User: The target is a thioesterase from Ferrovibrio.

Target sequence: MTFDPAAAGWKQRSGQGPFTREVGPIWVKREKDGADGSAYALLAEERHTNSRGVVHGGMLMTLADHVLGWMVWDAVDRVACATVSLNNQFIAAVKPGDFLEMRGRIVRQTRSLIFIHGAATVGDRTVLTAEGIWKVLGQG

Starting minibinder: SEEAFIDVVGKMVDSTLTGKNVKVDVDPEKLEGAVKKQVPEVKNREVLSMILQLAKQMLAGLPDTPENKNLRENYKIAIPLIEKALA

In silico complex, binder last:
Amino acid sequence: MTFDPAAAGWKQRSGQGPFTREVGPIWVKREKDGADGSAYALLAEERHTNSRGVVHGGMLMTLADHVLGWMVWDAVDRVACATVSLNNQFIAAVKPGDFLEMRGRIVRQTRSLIFIHGAATVGDRTVLTAEGIWKVLGQG
Amino acid sequence: SEEAFIDVVGKMVDSTLTGKNVKVDVDPEKLEGAVKKQVPEVKNREVLSMILQLAKQMLAGLPDTPENKNLRENYKIAIPLIEKALA
């Protein structure tokens, strides 16, 4: 029997678009107040893997961009934003069946740029760290 | 102030992101003055470090063409000033 995120208190994030549906579903659970107070997760599957049977590094980057981008978007009251920079460090392999959780911390928010750090874990094991800068669009 | 410095960086980023329609909006001589004035006001070293990494990556990714000349010069000016502040 596979792990069931819903039974563990996770919910699918609403409004997932076509790309997100191809890689997801992405799960969310509120842990504390604030735009960076929710944890996000992906249940890794065979379809996420590279030819060696571990989750593709690009898939991990895709998760990081979604998760940190959503936190930024919430922080700016859902004004449109664009990724300026997203740096990732691949720490450990992820396998099908792993429940990959990602959490972030907004380092600094201004009217034009948001700076955010993130980390993804499987259990107690850190598998990815990320640093991102987003640009607020549409406010002039 | 820290926010004023980040606004300068935001303008540099805007010029980079809109490269196909780039107006040369940020004069390198004016940028150098603004960066020298604002960088000592930045207390958040994580922010400075992230901006430094961004500036280096942006400079490395911008082709050396006439239309990128001012933008490349802006990053070339900002990098050593930020590095000095982090030292």
């Amino acid at each position: 029997m596979t792990f069931d995120p819903a039974a563990a208190g996770w919910k699918q994030r609403s409004g997932q678009g076509p790309f997100t549906r191809e890689v997801g579903p992405i799960w969310v659970k509120r842990e504390k107040d604030g735009a960076d107070g929710s944890a996000y997760a992906l249940l890794a599957e065979e379809r996420h893997t590279n030819s060696r049977g571990v989750v593709h590094g690009g898939m991990l980057m895709t998760l990081a961009d979604h998760v940190l981008g959503w936190m930024v978007w919430d922080a700016v009251d859902r004004v449109a934003c664009a990724t300026v920079s997203l740096n990732n460090q691949f720490i450990a392999a992820v396998k099908p069946g792993d429940f990959l959780e990602m959490r972030g911390r907004i380092v600094r928010q201004t009217r034009s740029l948001i700076f955010i750090h993130g980390a993804a874990t499987v259990g107690d094991r850190t598998v990815l760290t990320a640093e991102g800068i987003w640009k607020v669009l549409g406010q002039g | 102030s820290e926010e004023a410095f980040i606004d300068v960086v935001g303008k540099m980023v805007d010029s980079t992101l809109t490269g196909k329609n780039v107006k040369v909006d940020v004069d390198p001589e004016k940028l150098e003055g603004a960066v020298k004035k604002q960088v000592p006001e930045v207390k958040n070293r994580e922010v400075l470090s992230m901006i430094l990494q961004l500036a280096k990556q942006m400079l490395a990714g911008l082709p050396d063409t006439p239309e990128n000349k001012n933008l490349r010069e802006n990053y070339k000016i900002a990098i050593p000033l930020i590095e000095k502040a982090l030292a």

Advisor: All structures and effects on binding discussed here are computed predictions, not measurements.

User: As a first step, how does Glu3→Met/Ile51→Val in the binder look for binding?

Advisor: Poor; predicted binding deteriorates. In the starting design, Glu3 forms a salt bridge with target Arg111 and rests against Thr110, while binder Ile51 meets target Phe115. The replacements remove a charge and shorten a hydrophobic side chain. Either could matter, but the variant cannot be placed reliably on the target. The starting design remains the parent, the one each step builds on.

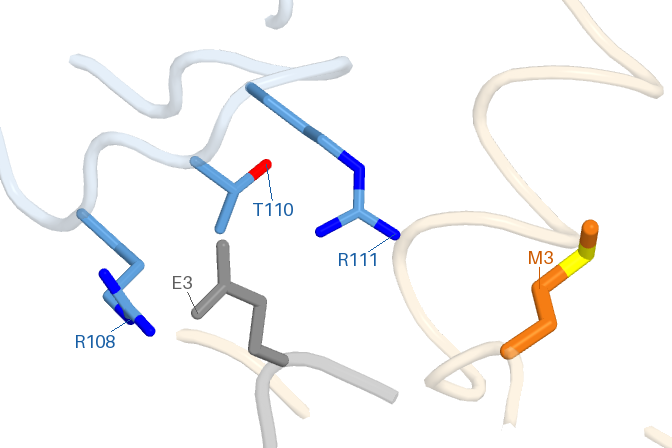
Glu3→Met, overlaid on the parent's pose, with the old side chain gray, the new one orange and target Arg108, Thr110 and Arg111 blue. In every panel, a dashed line is a polar contact in that particular model; a bond that most other predictions lack is treated as absent in the text.

User: Does the Glu3→Ala/Glu46→Arg variant bind the target more tightly than the parent?

Advisor: No; binding is predicted to be weaker, so the parent stays. Binder Glu46 pairs with target Arg105, touches Val107 and hydrogen-bonds to His117. Arginine there might be repelled by Arg105, and Ala3 cannot keep the bridge to target Arg111. That is inference, since the variant's position is uncertain.

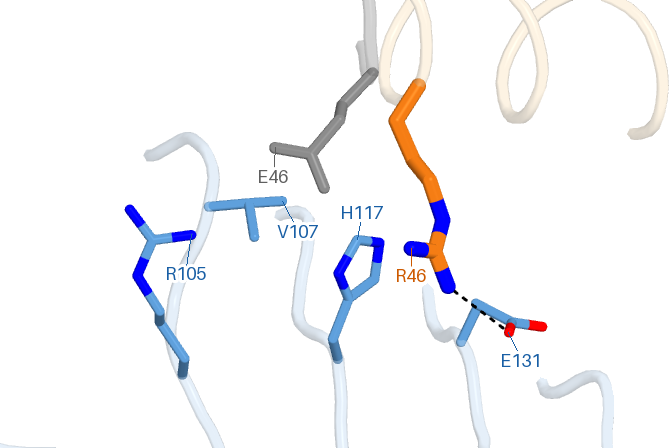
Glu46→Arg with target Arg105, Val107, His117 and Glu131.

User: If the Ile6→Val/Gln57→Tyr variant were made, would it lose grip on the target?

Advisor: Yes, its grip is expected to loosen, and it is set aside. Val6 reaches the same target residues as isoleucine: Thr110, Leu113 and Phe115. Gln57 only grazes target Ser85 and Asn87, and tyrosine finds no lasting partner. Binder Leu17 even gains contact with target Val84, so the contacts do not readily explain the decline.

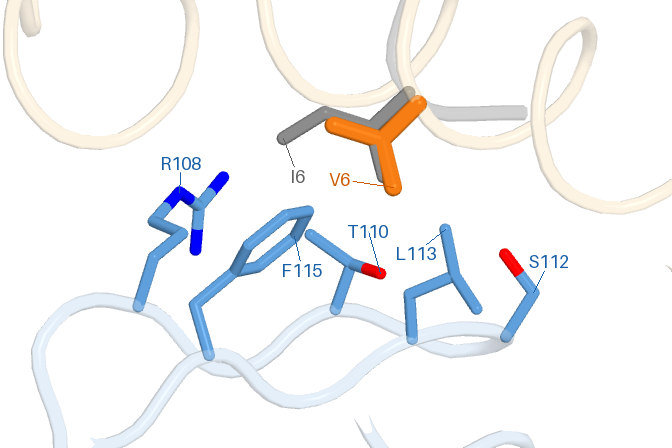
Ile6→Val with target Thr110, Leu113 and Phe115.

User: How does Leu54→Tyr/Met58→Arg look for binding?

Advisor: Unremarkable, with predicted binding about unchanged. Tyr54 lies against target Val84 and Ile133 just as leucine does, which suggests room for an aromatic ring. Met58 skims target Val84, while Arg58 holds on to nothing consistently. The parent is retained.

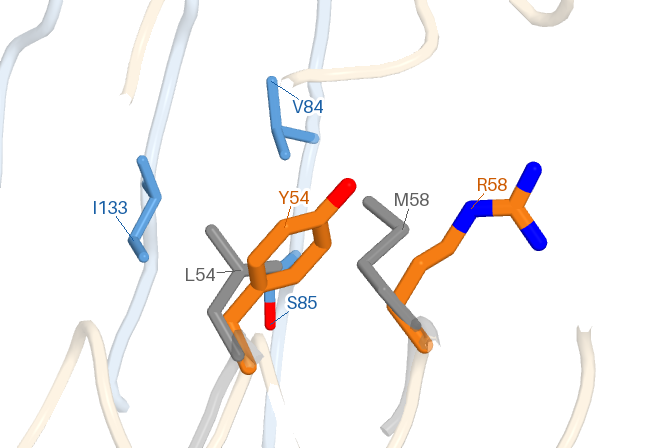
Leu54→Tyr/Met58→Arg with target Val84, Ser85 and Ile133.

User: Does Glu3→Arg/Gln57→Glu bind more tightly than the parent?

Advisor: No; modelled binding is weaker, and neither replacement is kept. Arg3 reverses the charge that pairs with target Arg111, plausibly a poor match for this arginine-rich patch. Glu57 adds an acid at the fringe of the interface. Without a dependable model of the complex, their contacts are unknown.

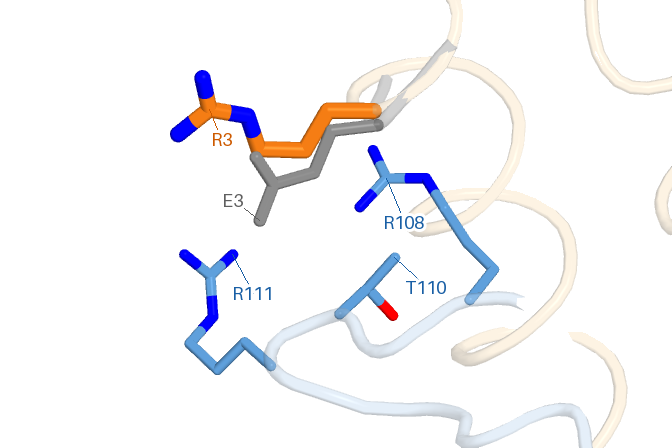
Glu3→Arg with target Arg108, Thr110 and Arg111.

User: Would an Ile6→Val/Val13→Lys variant lose its grip?

Advisor: Yes, its predicted grip loosens greatly, so the parent stands. Val13 sits against target Val84, and lysine would bring a charge to that nonpolar contact. Val6 also appears in the milder setback with Tyr57, which points toward Lys13 as an added burden, although no clear bound arrangement emerges to confirm it.

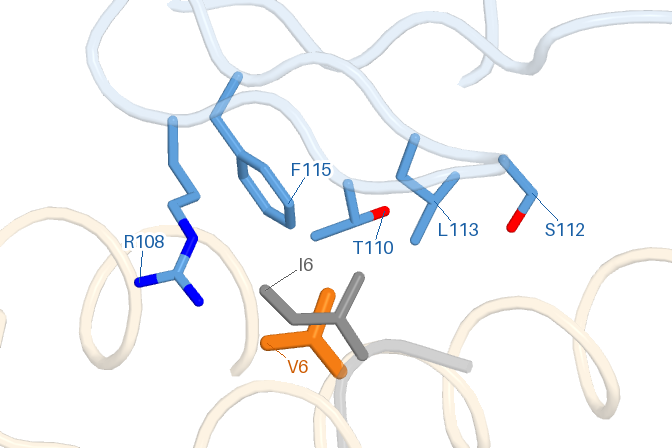
Ile6→Val beside target Thr110, Leu113 and Phe115.

User: How does binding look with Glu2→Thr/Val13→Asp?

Advisor: Poor; computed binding declines, and the pair is dropped. Threonine cannot reproduce the salt bridge from Glu2 to target Arg108, and aspartate would be costly to shield from water against target Val84. Both are plausible causes, but where this variant sits is unresolved.

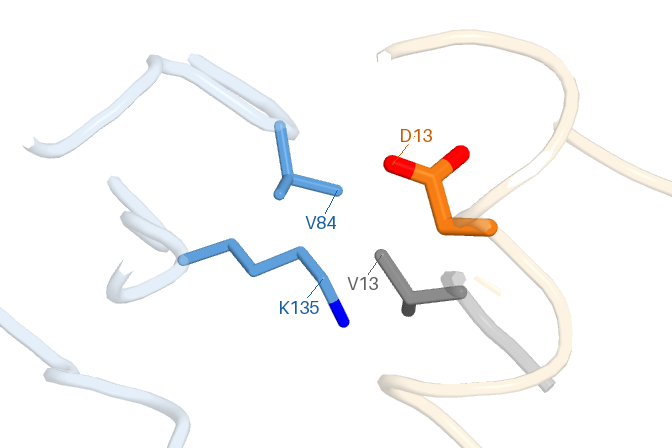
Val13→Asp with target Val84 and Lys135.

User: Is Glu3→Ser/Val13→Trp a tighter binder than the parent?

Advisor: No; it is predicted to bind more weakly, and the parent carries on. Ser3 lacks the charge that attracts target Arg111, while tryptophan, though hydrophobic, may be too bulky for valine's place beside target Val84. There is no trustworthy placement against which to check either idea.

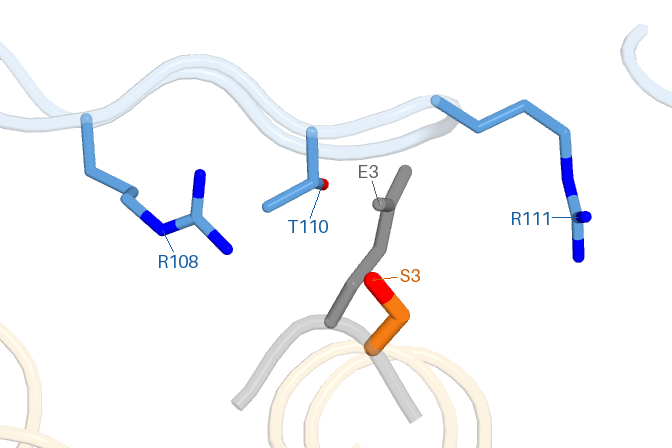
Glu3→Ser with target Arg108, Thr110 and Arg111.

User: If Glu2→Asp/Asp7→Leu were made, would it lose grip on the target?

Advisor: No, its grip is predicted to tighten, and this variant becomes the parent. Asp2 preserves the salt bridge to target Arg108. Leu7 gives up aspartate's bridge to target Arg111 and only brushes Ser112 and Gly140. Meanwhile, binder Glu3 leaves target Thr110 and gains a bridge to Arg108. Better pairing around that arginine may outweigh the lost bridge, but neither replacement can be credited alone.

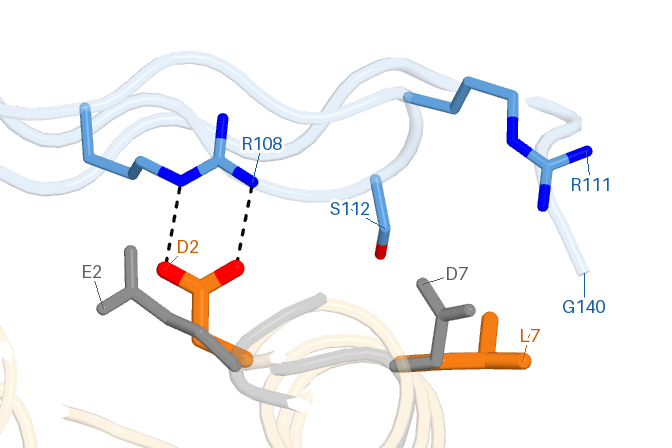
Glu2→Asp/Asp7→Leu with target Arg108, Arg111, Ser112 and Gly140.

User: On this parent, how does Ile6→Thr/Gln53→Arg look?

Advisor: Very poor; predicted binding deteriorates sharply, and the variant is discarded. Ile6 nestles against target Thr110, Leu113 and Phe115, whereas the smaller, more polar threonine makes no stable contact. Arg53 trades glutamine's hydrogen bond to target Asn87 for a salt bridge with Glu131. Losing the hydrophobic packing seems the likelier cause.

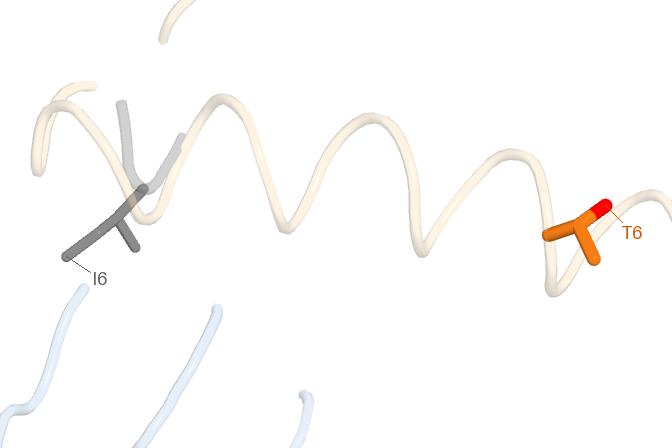
Ile6→Thr, with the parent overlaid on the variant's pose.

User: Does Gln53→Arg/Ala78→Ile bind more tightly than the parent?

Advisor: Yes, it is predicted to bind more tightly, and both replacements pass into the new parent. Arg53 again exchanges the hydrogen bond to target Asn87 for a bridge to Glu131, while binder Met50 loses touch with target His117. Position 78, on the binder's fourth helix, has no persistent target contact as either residue. The new bridge is the more obvious explanation, though Ile78 could help indirectly. This also strengthens the case against Thr6 in the previous step.

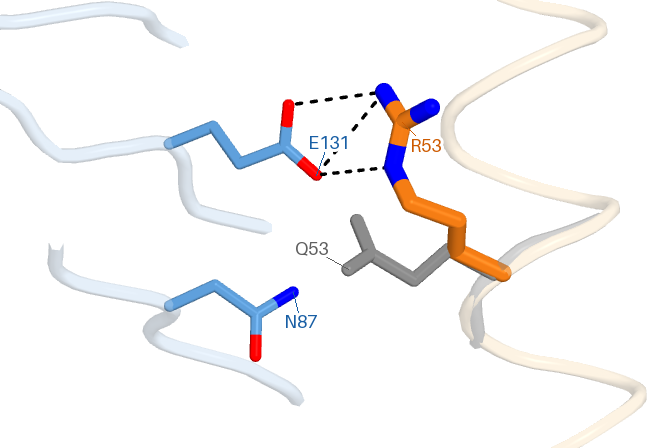
Gln53→Arg with target Asn87 and Glu131.

User: Would Val9→Thr/Leu54→Ile loosen the binder's hold?

Advisor: Yes, the modelled hold is far looser, so the parent stays. Thr9 still meets target Leu113, and Ile54 keeps target Val84 and Ile133 while adding Ser85. Elsewhere, binder Arg53 gains contact with target Asn87, but Asp14 loses its salt bridge to target Lys135 and Leu7 parts from target Gly140. A hydroxyl against leucine, or branching close to the helix backbone at 54, may disturb the fit despite the similar sizes.

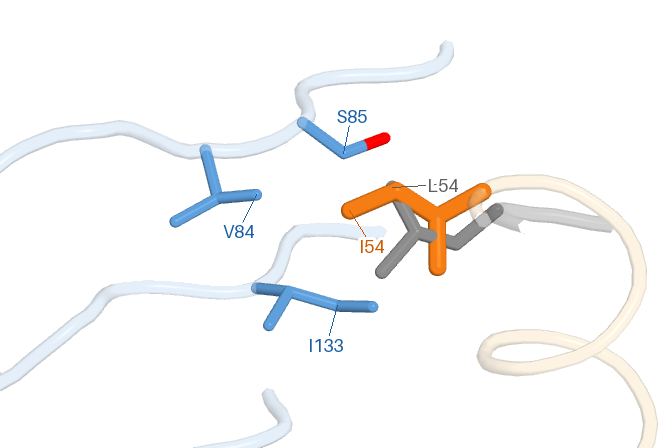
Leu54→Ile with target Val84, Ser85 and Ile133.

User: How does Asp14→Ile/Glu46→Leu look for binding?

Advisor: Very poor; computed binding falls steeply, and the pair is rejected. Ile14 has no regular partner in place of the bridge to target Lys135. Leu46 retains target Val107 but cannot pair with Arg105. Binder Ile6 and Val9 also come away from target Leu113, and Leu7 from target Gly140, although Arg53 picks up target Asn87. The acids may help position the helices as well as attract the target.

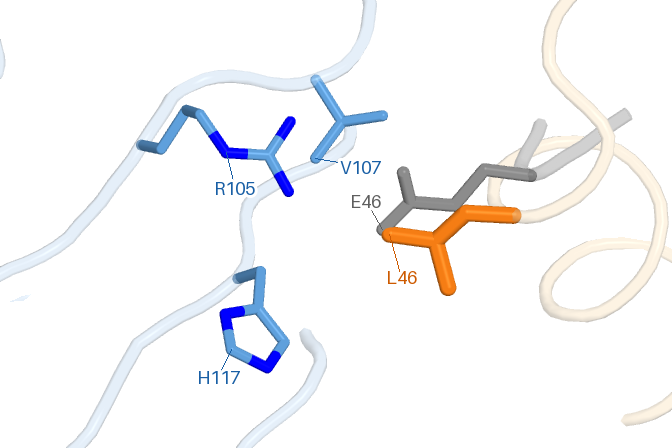
Glu46→Leu with target Arg105, Val107 and His117.

User: Does Glu3→Tyr/Met50→His bind the target more tightly than the parent?

Advisor: No; predicted binding is much weaker, leaving the parent in place. Tyr3 swaps the bridge to target Arg108 for packing against Thr110 and Arg111, with a hydrogen bond to the latter. His50 keeps methionine's contacts with target Phe115, Glu131, Gly132 and Ile133, and hydrogen-bonds to His117. Binder Glu46 and Arg53 gain contacts too, while Leu7 loses target Gly140. The added contacts may not repay the lost charge pairing or the burial of a polar ring.

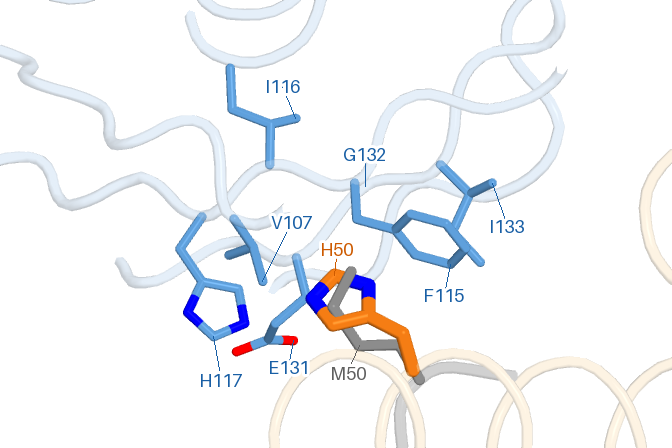
Met50→His with target Phe115, His117, Glu131 and Ile133.

User: If Ile6→Pro/Asn44→Arg were made, would it lose grip?

Advisor: Yes, its grip is expected to loosen severely, so it goes no further. Pro6 touches target Thr110 but not Leu113 or Phe115, and proline may distort the first helix. In a binder loop, Asn44 lightly meets target Val107, whereas Arg44 puts a like charge near target Arg108. Binder Asp2 and Gln38 gain hydrogen bonds to that arginine, but Glu3 loses its bridge to it, among other shifts. Both replacements could contribute.

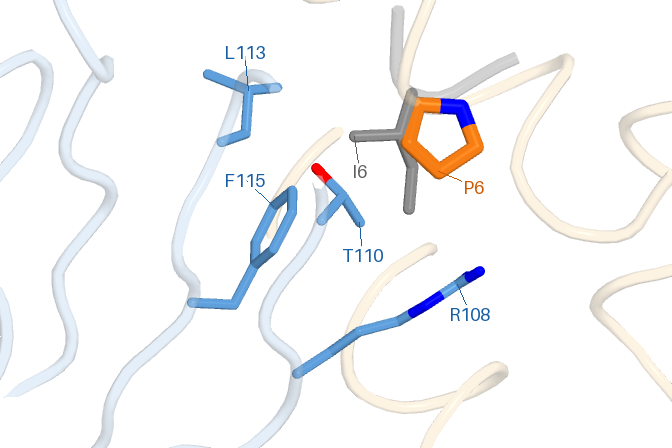
Ile6→Pro with target Arg108, Thr110, Leu113 and Phe115.

User: How does Leu7→Met/Leu17→Lys look?

Advisor: Unremarkable; predicted binding is essentially level, and the parent is kept. Met7 trades contact with target Gly140 for glancing ones with Arg111 and Ser112. Leu17 rests against target Val84 and Lys135, while Lys17 instead hydrogen-bonds to the backbone of target Thr83, perhaps making up for the lost packing.

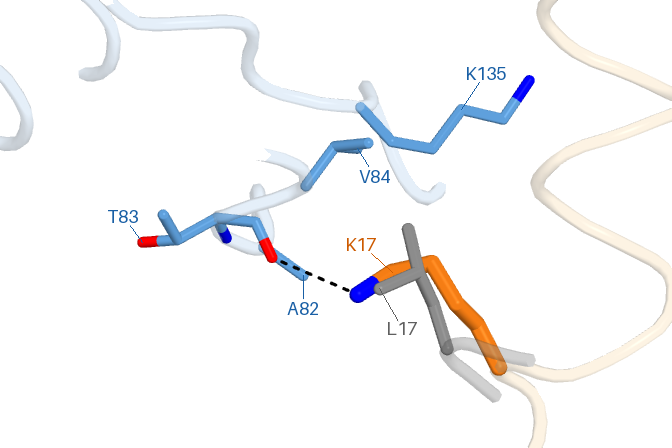
Leu17→Lys with target Thr83, Val84 and Lys135.

User: Does Leu7→Asp/Leu17→Gln bind more tightly than the parent?

Advisor: No; modelled binding is weaker, and the pair is not adopted. Asp7 loses target Gly140 and just reaches Ser112, without recovering its original bridge to Arg111. Gln17 hydrogen-bonds to target Lys135 but gives up leucine's packing. Reduced nonpolar contact at either position may be responsible.

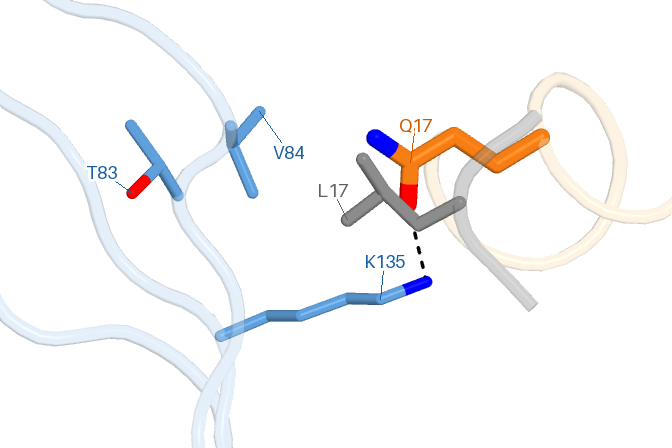
Leu17→Gln with target Thr83, Val84 and Lys135.

User: Which design comes out best overall?

Advisor: The one carrying Glu2→Asp/Asp7→Leu/Gln53→Arg/Ala78→Ile. Its predicted binding is far better than the starting design's, and its interface is modelled with confidence.

Final sequence: SDEAFILVVGKMVDSTLTGKNVKVDVDPEKLEGAVKKQVPEVKNREVLSMILRLAKQMLAGLPDTPENKNLRENYKIIIPLIEKALA

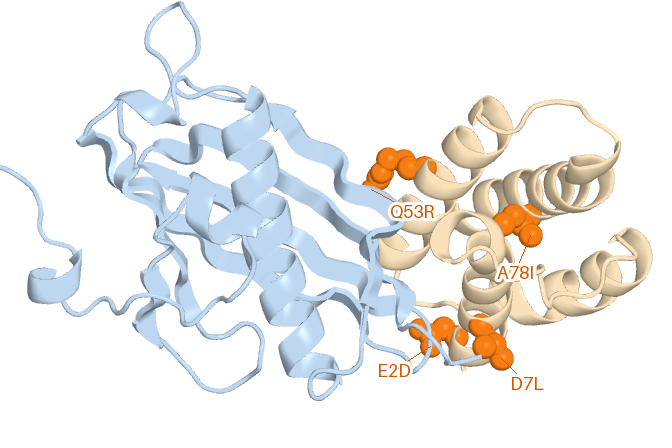
The final complex, with the target pale blue, the binder pale orange and side chains that differ from the start as orange spheres.

User: What does this target want from a binder?

Advisor: The predictions favor a hydrophobic face on the binder's first and third helices, laid across the target's strands and bordered by complementary charges. Since replacements come in pairs, preferences at single positions are inferences.

At the center, binder Ile6 and Val9 cover target Leu113, and Ile6, Val47, Met50 and Ile51 surround target Phe115. Binder Val13, Leu17 and Leu54 meet target Val84, with Met50 and Leu54 also against target Ile133. Isoleucine looks preferable at 6, as every variant that changes it fares worse.

Around that face, the predictions favor acids at binder positions 2 and 3 for target Arg108, at 14 for Lys135 and at 46 for Arg105, plus arginine at 53 for target Glu131. Binder position 7 appears to suit leucine or methionine, and Tyr54 and Lys17 are tolerated in the pairs tried.

They argue against removing or reversing those acidic charges, adding a positive charge near target Arg108, placing charge or great bulk at binder position 13, and introducing polar side chains or proline at the hydrophobic center. Even isoleucine for leucine at 54 deserves caution.